The surface covered by this binder is a shallow, mixed patch built mostly from loops, with a short stretch of helix at one edge. Nonpolar side chains lie beside acidic ones, and several stretches of exposed backbone are open to hydrogen bonding. The patch belongs to a DUF4326 domain-containing protein from Nocardia, and the binder is a nanobody, a single antibody domain that reaches its target mainly through three loops, CDR1, CDR2 and CDR3. Every structure and every outcome described here was computed, not measured, so any of them could be mistaken.

Target sequence: MPKRVQLTHDQSWNADDRTVIVAEPSRWANPFRAGAHPGATRAAVTDQFRDWLIYSDDAKAAATRAALPELRGMDLACWCAPGSPCHGDVLLALANDENEDRAAG

Starting nanobody: EVQLVESGGGLVQAGGSLRLSCAASGSTSNSLLMRWYRQAPGKQRELVASIIFDGDTYYVDSVKGRFTISRDNAENTLYLQMNSLKPEDTAVYYCWDQQVLDRIRGYWGQGTQVTVSS

In silico complex, binder last:
């Protein structure tokens, strides 16, 4: 089962070719930064990422959406603590979801 | 692929300072995480300090307040400023770089010897 993996300062990243880094400077990083203003909680920026990735007409959002199959079956590595809201969870869910018609419902 | 070359090691008296450099053969703009490790004779290699893409740093307790990690992306170089050196800091120091584009690899330097005499 593909999963979110936490990066840490004190551990070597010893992933195999089934792990993708989704933290900056990766192309998969969340463009909405936690702490940018008082309302930018981790949960808020994760929700912004989800809405942007699913619904935005922005060219980068469309390119990222189109590239999601590259993440299918991959563990996704980021700095966020386990259980904390994270854009990696959004990527994990969308990349491994076979049903693409949810926006119409 | 990145090659890393350390320099700046040497012999120094206790209380002295050294600055280690780690020159990368390619751009460090894709470096997620860069680190200094050290290995004393007969001991396991141990983490000393880390710096991540956004500039946040980490130090092991034994060097905190004495060592400073920094990086210069224009020069593609990682530094370790070591002040108030102690004999127990004697080791071979290695730099290490994790690139986001190479999902499974960190790159090691060859090491540079630091010897602190009492």
């Amino acid at each position: 089962m593909p999963k979110r993996v936490q990066l840490t300062h004190d551990q070597s990243w010893n992933a195999d070719d089934r792990t993708v880094i989704v933290a900056e400077p990766s192309r998969w990083a969340n463009p909405f930064r936690a702490g940018a203003h008082p309302g930018a909680t981790r949960a808020a920026v994760t929700d912004q990422f989800r809405d942007w990735l699913i619904y935005s007409d922005d060219a980068k959002a469309a390119a990222t959406r189109a590239a999601l199959p590259e993440l299918r079956g991959m563990d996704l590595a980021c700095w966020c603590a386990p259980g904390s809201p994270c854009h990696g969870d959004v990527l994990l869910a969308l990349a491994n979801d076979e049903n693409e018609d949810r926006a119409a419902g | 692929e990145v090659q890393l070359v350390e320099s700046g090691g040497g012999l120094v008296q206790a209380g002295g300072s050294l600055r280690l450099s780690c020159a990368a053969s390619g751009s460090t703009s894709n470096s997620l995480l860069m680190r200094w490790y050290r290995q004393a004779p007969g001991k396991q290699r141990e983490l000393v300090a880390s710096i991540i893409f956004d500039g946040d740093t980490y130090y092991v307790d034994s060097v905190k307040g004495r060592f400073t990690i920094s990086r210069d992306n224009a020069e593609n170089t990682l530094y370790l400023q070591m002040n108030s050196l102690k004999p127990e800091d004697t080791a071979v120091y290695y730099c290490w770089d994790q690139q986001v584009l190479d999902r499974i690899r960190g790159y090691w330097g060859q090491g540079t010897q630091v010897t602190v005499s009492s």

Residues were numbered sequentially along each chain, not by an antibody scheme. In the starting model, the binder's CDR1 placed Leu32 against the target's Leu7, Ile21 and Trp79, while the Arg35 side chain hydrogen-bonded to the backbone of target Thr8, His9 and Gln11. From CDR2, Ser50, Ile52 and Tyr58 met target His9, and Phe53 lay on Glu24 and Pro25. From CDR3, Val100 sat against Ile21, Pro25 and Ser26, Arg103 reached Asp17, and Ile104 rested on Ala15. This was the first working design. Each mutant was built on the working design of the moment and replaced it only if predicted to bind better.

The first mutant carried N30R+M34T+V100G+I104G. Introducing these mutations was predicted to give much looser binding, so the working design stayed as it was. Val100 had packed on target Ile21, Pro25 and Ser26, and Ile104 on Ala15; Asn30 had only brushed Pro25, and Met34 had no lasting contact. The model could not place the mutant reliably, so its new contacts are unknown. The two glycines probably cost CDR3 nonpolar surface, though the four mutations were not separated.

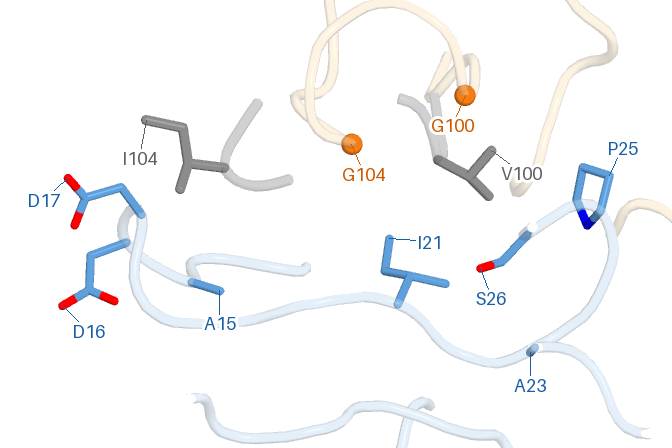
Close-up of V100G and I104G laid onto the earlier design's pose, with the old side chains gray, the new ones orange and target residues Ala15, Asp16, Asp17, Ile21, Ala23, Pro25 and Ser26 blue. Each close-up shows one of several predicted models, with close polar atoms joined by dashes; the text goes by what most predictions agree on, which may be fewer bonds.

Next came a single mutation in CDR1, S31E. The mutant was predicted to underperform the working design and was set aside. Ser31 had made only a light contact with target Pro25, and the mutant's pose was too uncertain to show what Glu31 did. The new negative charge may have been unwelcome so near the acidic Glu24, the neighbor of Pro25.

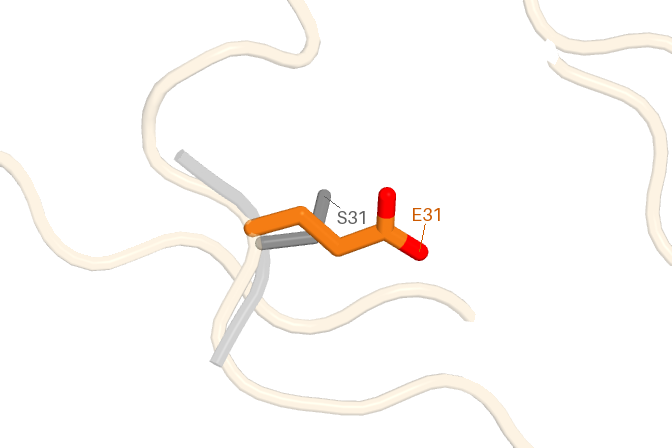
Close-up of S31E, with no target residue close enough to be drawn.

The following mutant combined T28S+N30R+S31T in CDR1 with I104G in CDR3. With these in place, the target was predicted to be engaged worse than by the working design, which was kept. Arg30 did gain a hydrogen bond from its side chain to the backbone of target Pro25. Thr31 touched Pro25 as lightly as serine had, and residue 28 had no lasting contact before or after. At 104, packing on Ala15 gave way to faint contacts with Asn14 and Ile21. The lost nonpolar side chain may have outweighed the new hydrogen bond, but the mutations were tested only together.

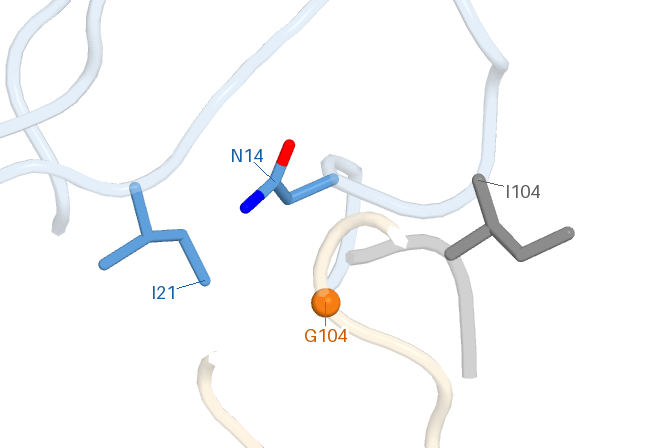
Close-up of I104G, with the old binder laid onto the new pose and target residues Asn14 and Ile21 drawn.

F53G changed one residue in CDR2. Introducing it was predicted to loosen binding, and the working design did not change. Phe53 had packed on target Glu24 and Pro25. Glycine has no side chain to cover them, which probably explains the loss, although the mutant's own pose was not dependable.

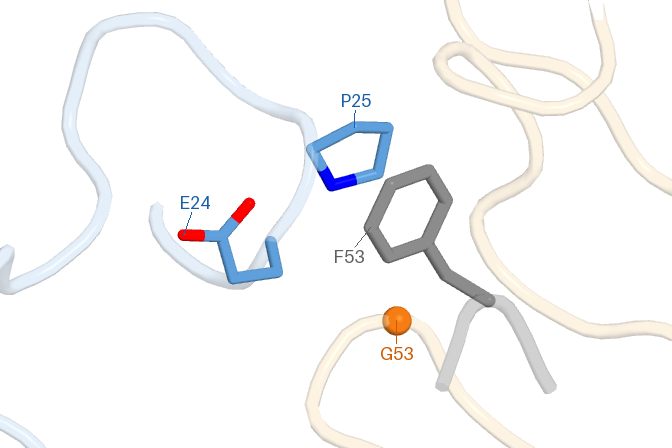
Close-up of F53G beside target residues Glu24 and Pro25.

Also in CDR2, S50V was tested alone. This mutant was predicted to outbind the working design and took its place. Ser50 had both packed on target His9 and hydrogen-bonded to its backbone; Val50 kept only the packing. Elsewhere, Arg35 began to pack on Asp10 but lost its hydrogen bond to Thr8, while Leu33 lost Trp79 and Ile52 lost His9. On a count of contacts this looks like a poor trade. Valine's greater nonpolar surface against His9 may have compensated, but the contacts do not fully explain the gain.

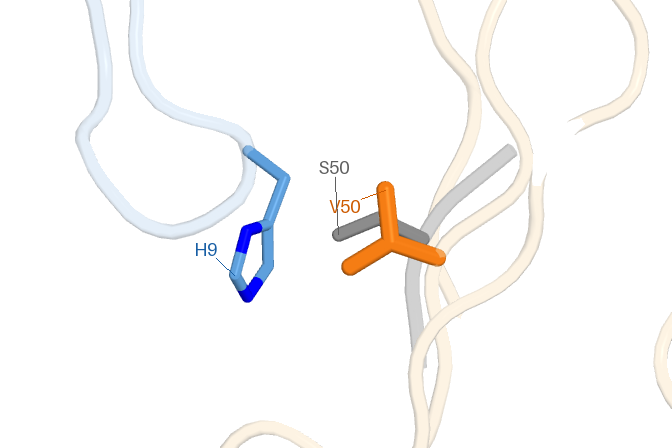
Close-up of S50V beside target residue His9.

L32Y+R35Y put two tyrosines into CDR1. With both in place, the target was predicted to be engaged far worse than by the working design, which was retained. Leu32 had filled the space beside target Leu7, Ile21 and Trp79. Arg35 had hydrogen-bonded to the backbone of His9 and Gln11 and packed on Asp10. No trustworthy pose emerged for the mutant. Tyrosine has no positive charge to set against Asp10, which may have contributed, but the pair was not split.

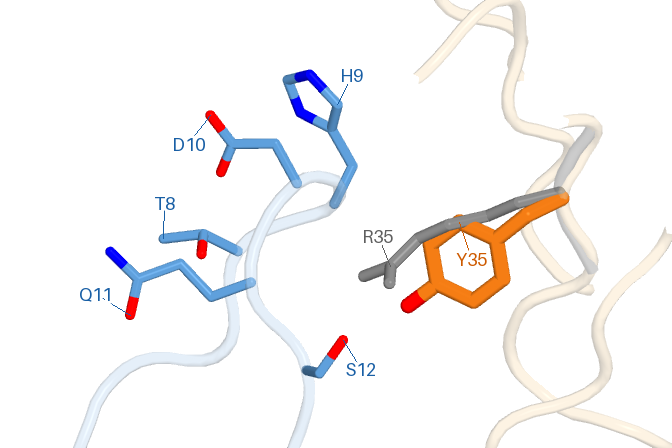
Close-up of R35Y laid onto the earlier design's pose, with target residues Thr8, His9, Asp10, Gln11 and Ser12.

The next mutant touched all three loops: S29T+F53H+R103G+I104G. Introducing them was predicted to give much tighter binding, and all four were carried forward. Thr29 brushed target Pro25 just as serine had, and His53 still packed on Glu24 and Pro25. At 103, arginine's slight contact with Asp17 was replaced by a hydrogen bond from the glycine backbone to Trp13. At 104, packing on Trp13, Thr19 and Ile21 thinned to light contacts with Trp13, Ala15 and Ile21. The new hydrogen bond is a plausible contributor, but no single mutation can claim the gain.

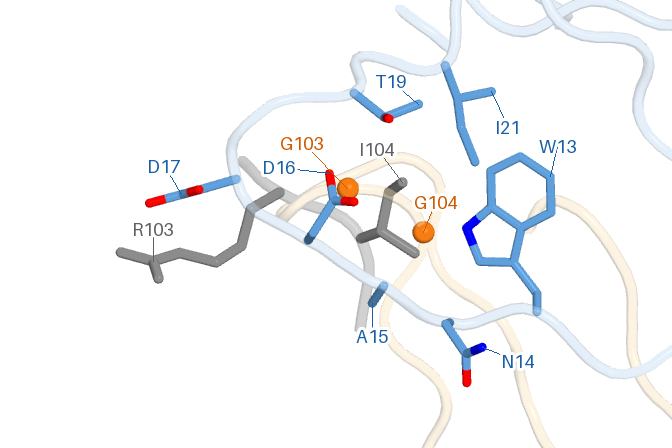
Close-up of R103G and I104G beside target residues Trp13, Asn14, Ala15, Asp16, Asp17, Thr19 and Ile21.

Y58H+G103E followed, one mutation in CDR2 and one in CDR3. The mutant was predicted to underperform the working design by a wide margin and was dropped. Tyr58 had packed on target His9, and Gly103 had supplied the backbone hydrogen bond to Trp13. The model gave no firm placement of either replacement. An acidic residue at 103 would probably have been repelled by nearby Asp16 and Asp17, though Y58H may have done harm as well.

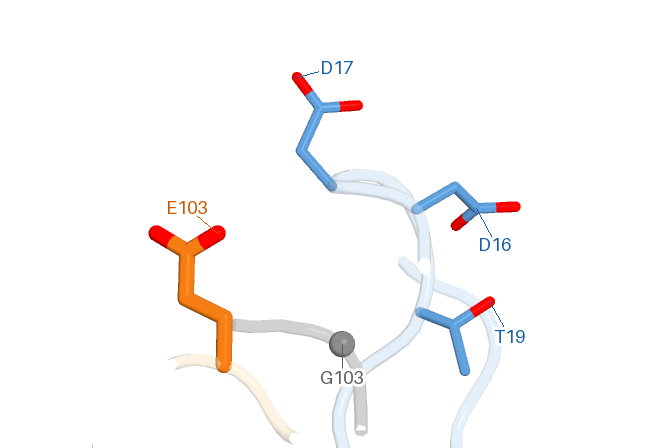
Close-up of G103E laid onto the earlier design's pose, with target residues Asp16, Asp17 and Thr19.

Another mutant combined Y58V in CDR2 with V100A+G103T+G104R in CDR3. With these in place, the target was predicted to be engaged far worse than by the working design, which stood. Before the change, Tyr58 packed on target His9, Val100 on Ile21, Pro25 and Ser26, and Gly103 bonded to Trp13, while Gly104 made only light contacts. Afterward the interface could not be read with any certainty. Smaller side chains at 58 and 100 probably covered less of the target, but the four effects remain tangled.

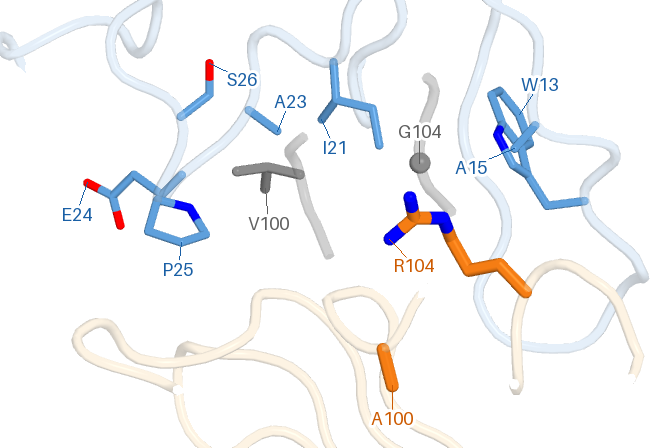
Close-up of V100A and G104R laid onto the earlier design's pose, with target residues Trp13, Ala15, Ile21, Ala23, Glu24, Pro25 and Ser26.

S31P+L32V altered two neighbors in CDR1. Introducing them was predicted to make binding much looser, and neither was kept. Ser31 had grazed target Pro25, whereas Leu32 had packed on Leu7, Ile21 and Trp79. The mutant's pose was unreliable. Valine is smaller than leucine and may have filled that nonpolar site less well, but proline at 31 could equally have disturbed the loop.

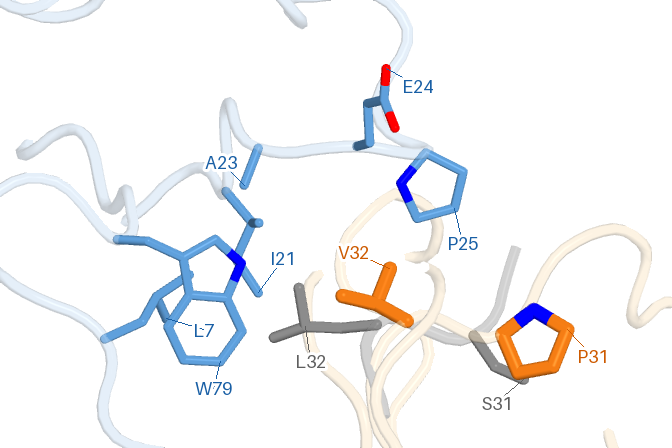
Close-up of S31P and L32V laid onto the earlier design's pose, with target residues Leu7, Ile21, Ala23, Glu24, Pro25 and Trp79.

The same two positions changed again in S31G+L32G. This mutant was predicted to fall far short of the working design, which remained in place. The contacts at stake were the same: a light one from Ser31 to target Pro25, and Leu32's packing on Leu7, Ile21 and Trp79. Again the model settled on no clear pose. Removing the leucine side chain probably left those nonpolar residues uncovered, though the share due to S31G is unknown.

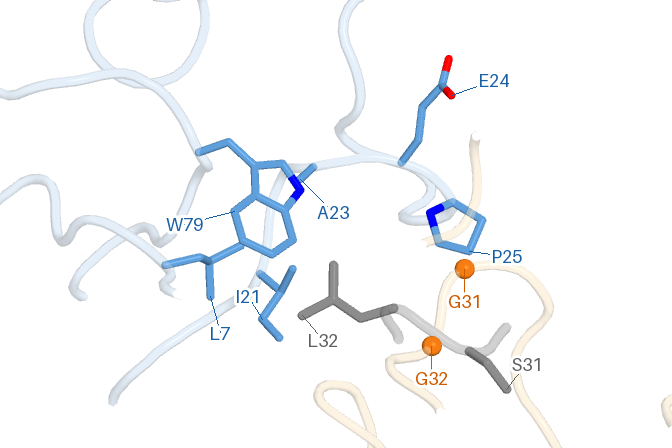
Close-up of S31G and L32G laid onto the earlier design's pose, with target residues Leu7, Ile21, Ala23, Glu24, Pro25 and Trp79.

L33M+H53F+V100T+G103R spanned all three loops and restored the starting residues at 53 and 103. With these in place, the target was predicted to be engaged far worse than by the working design, so none was adopted. Leu33 had packed on target Trp79, His53 on Glu24 and Pro25, and Val100 on Ile21, Pro25 and Ser26, while Gly103 had bonded to Trp13. The new contacts could not be resolved. Threonine's polarity may have suited the nonpolar part of the site at 100 poorly, but nothing here isolates it.

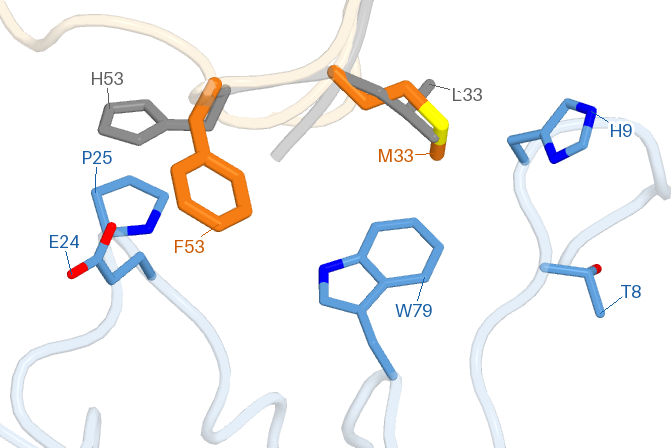
Close-up of L33M and H53F laid onto the earlier design's pose, with target residues Thr8, His9, Glu24, Pro25 and Trp79.

T29L+V50Y paired a CDR1 mutation with one in CDR2. Introducing them was predicted to loosen binding greatly, and the working design was unchanged. Thr29 had touched target Pro25 only lightly; Val50 had packed on His9. The mutant had no dependable pose. Tyrosine is much bulkier than valine and may not have fitted against His9, although T29L could also have played a part.

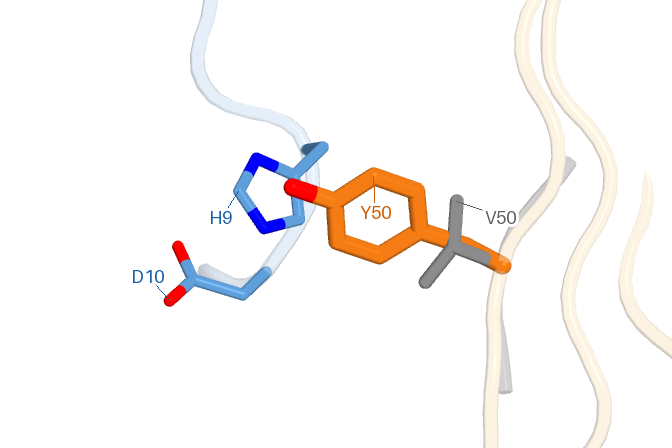
Close-up of V50Y laid onto the earlier design's pose, with target residues His9 and Asp10.

G104W+R105L changed adjacent residues in CDR3. The mutant was predicted to underperform the working design badly and was discarded. Gly104 had lightly touched target Trp13, Ala15 and Ile21, and Arg105 had grazed Ala15. In the mutant the binder shifted, and neither new side chain found a lasting contact. Gln98 also lost its packing on Trp13, and Gly103 its backbone hydrogen bond there. The bulk of tryptophan may have forced the shift, but the two mutations were not separated.

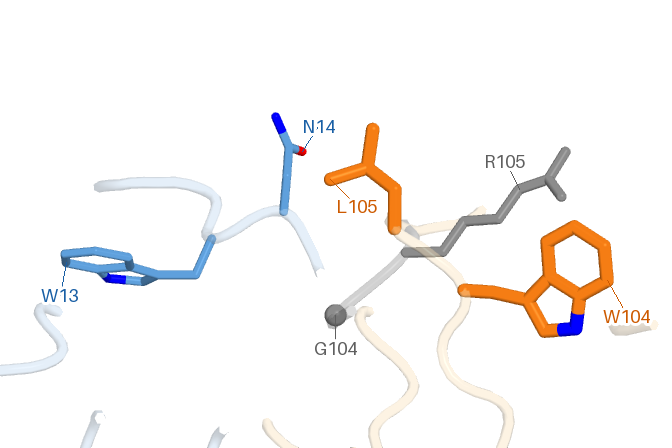
Close-up of G104W and R105L, with the old binder laid onto the new pose and target residues Trp13 and Asn14 drawn.

L33M+G103F joined a CDR1 mutation to one in CDR3. With both in place, the target was predicted to be engaged better than by the working design, and the pair was carried forward. Residue 33 moved from packing on target Trp79 to packing on His9. Phe103 kept the backbone hydrogen bond to Trp13 and added packing on Ala15, Arg18, Thr19 and Val20. Gly104 gained its own backbone hydrogen bond to Trp13, and Arg105 now packed on Ala15. Phenylalanine's large nonpolar ring probably helped, though L33M may share the credit.

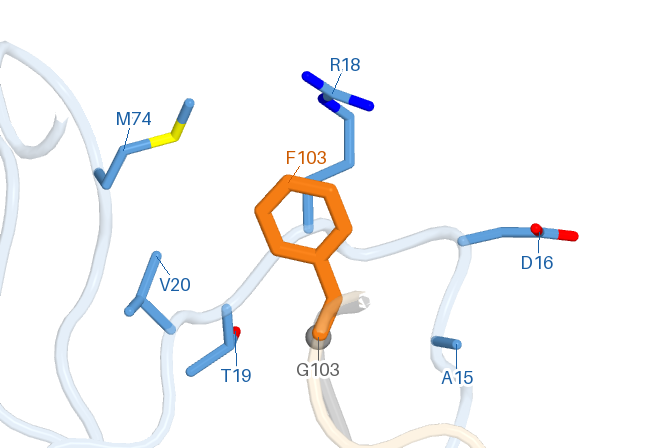
Close-up of G103F beside target residues Ala15, Asp16, Arg18, Thr19, Val20 and Met74.

Y58S+F103Y then changed one residue in CDR2 and one in CDR3. Introducing them was predicted to give much looser binding, and both were rejected. Ser58 exchanged Tyr58's packing on target His9 for a hydrogen bond to the same residue. Tyr103 still packed on Ala15, Thr19 and Val20 and added Asp16 and Asp17, but lost Arg18 and the backbone hydrogen bond to Trp13. Less aromatic surface at 58 may have mattered, yet the contacts hardly account for so large a drop.

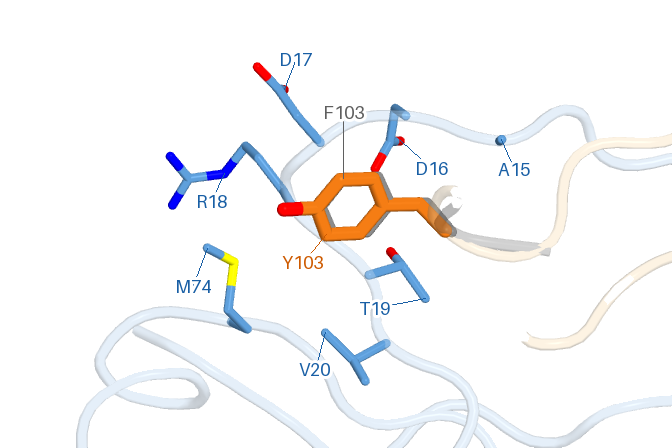
Close-up of F103Y beside target residues Ala15, Asp16, Asp17, Arg18, Thr19, Val20 and Met74.

The next mutant held L32P+Y58V+V100I+G104L. It was predicted to underperform the working design by a large margin and was not kept. The binder adopted a different pose. Pro32 met target Ile21, Pro25 and Ser26 in place of Leu7, Ile21 and Trp79; Val58 moved from His9 to Gln11; Ile100 lost all steady contact; and Leu104 packed on Trp28 where Gly104 had bonded to Trp13. The added bulk at 100 and 104 may have upset the original fit, but no one mutation can be blamed.

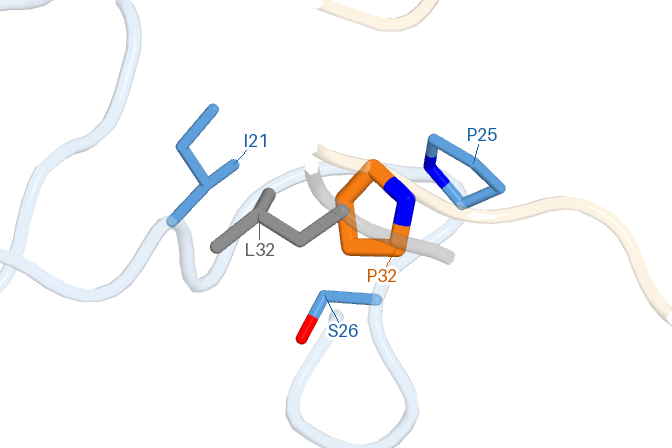
Close-up of L32P, with the old binder laid onto the new pose and target residues Ile21, Pro25 and Ser26 drawn.

L32K+I52V+F103W+R105S again reached into all three loops. With these in place, the target was predicted to be engaged far worse than by the working design, which stayed as it was. The residues replaced had packed on target Leu7, Ile21 and Trp79 (Leu32), on His9 and Trp79 (Ile52), on the stretch from Ala15 to Val20 (Phe103) and on Ala15 (Arg105). No reliable pose showed what replaced them. Lysine's charge was probably a poor match for the nonpolar site of Leu32, but the other three changes cloud the picture.

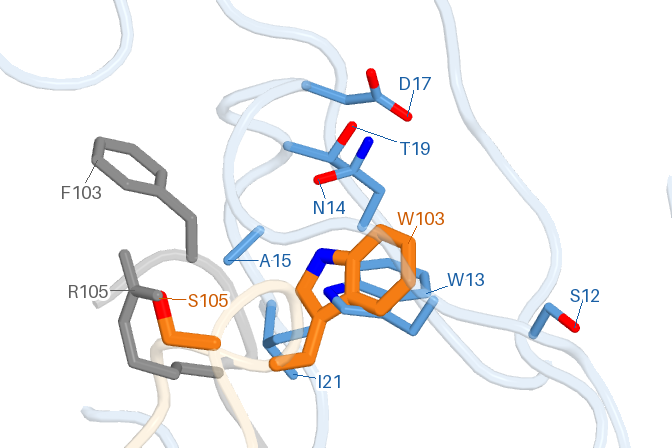
Close-up of F103W and R105S laid onto the earlier design's pose, with target residues Ser12, Trp13, Asn14, Ala15, Asp17, Thr19 and Ile21.

The best design overall was therefore the mutant that introduced L33M+G103F. Relative to the start it carried S29T+L33M+S50V+F53H+R103F+I104G, and it was predicted to bind far better.

Final nanobody: EVQLVESGGGLVQAGGSLRLSCAASGSTTNSLMMRWYRQAPGKQRELVAVIIHDGDTYYVDSVKGRFTISRDNAENTLYLQMNSLKPEDTAVYYCWDQQVLDFGRGYWGQGTQVTVSS

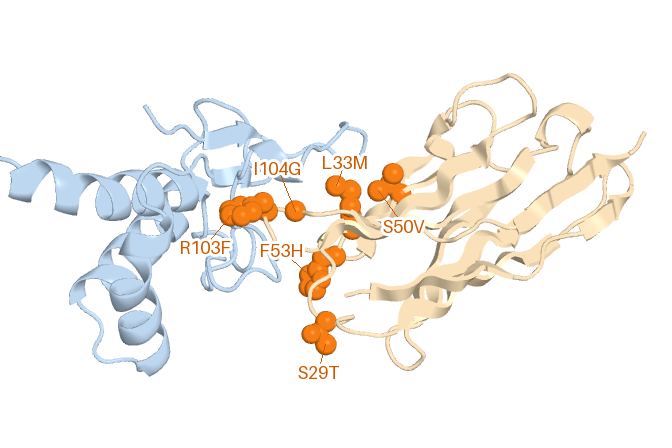
The whole final complex, with the target pale blue, the binder pale orange and the side chains that differ from the start shown as orange spheres.

Taken together, the predictions favored a binder that covered the nonpolar parts of this target snugly and kept its hydrogen bonds to the target's backbone. At binder position 32 they favored leucine, set against target Leu7, Ile21 and Trp79; tyrosine, valine, glycine, proline and lysine all appeared in losing mutants, though always with other mutations. Position 100 favored valine against Ile21, Pro25 and Ser26, with the same caution, since glycine, alanine, threonine and isoleucine were never tested alone.

Around target His9, the clearest lesson was valine at 50, which improved on serine by itself. Tyrosine at 58 was best kept, as histidine, valine and serine all occurred in losing combinations. Arg35, with its hydrogen bonds to the backbone of His9 and Gln11 and its packing on Asp10, also looked worth preserving. Position 53 needed a side chain to cover Glu24 and Pro25: glycine alone did worse, while histidine belonged to a winning group.

In CDR3, the predictions favored phenylalanine at 103, where its ring packed between Ala15 and Val20 and its backbone bonded to Trp13, together with a small glycine at 104. Bulky residues at 104 were best avoided, although glycine there had also appeared in losing mutants. Acidic residues looked risky both at 31, where glutamate alone did worse, and at 103, close to Asp16 and Asp17, where the evidence came from a pair.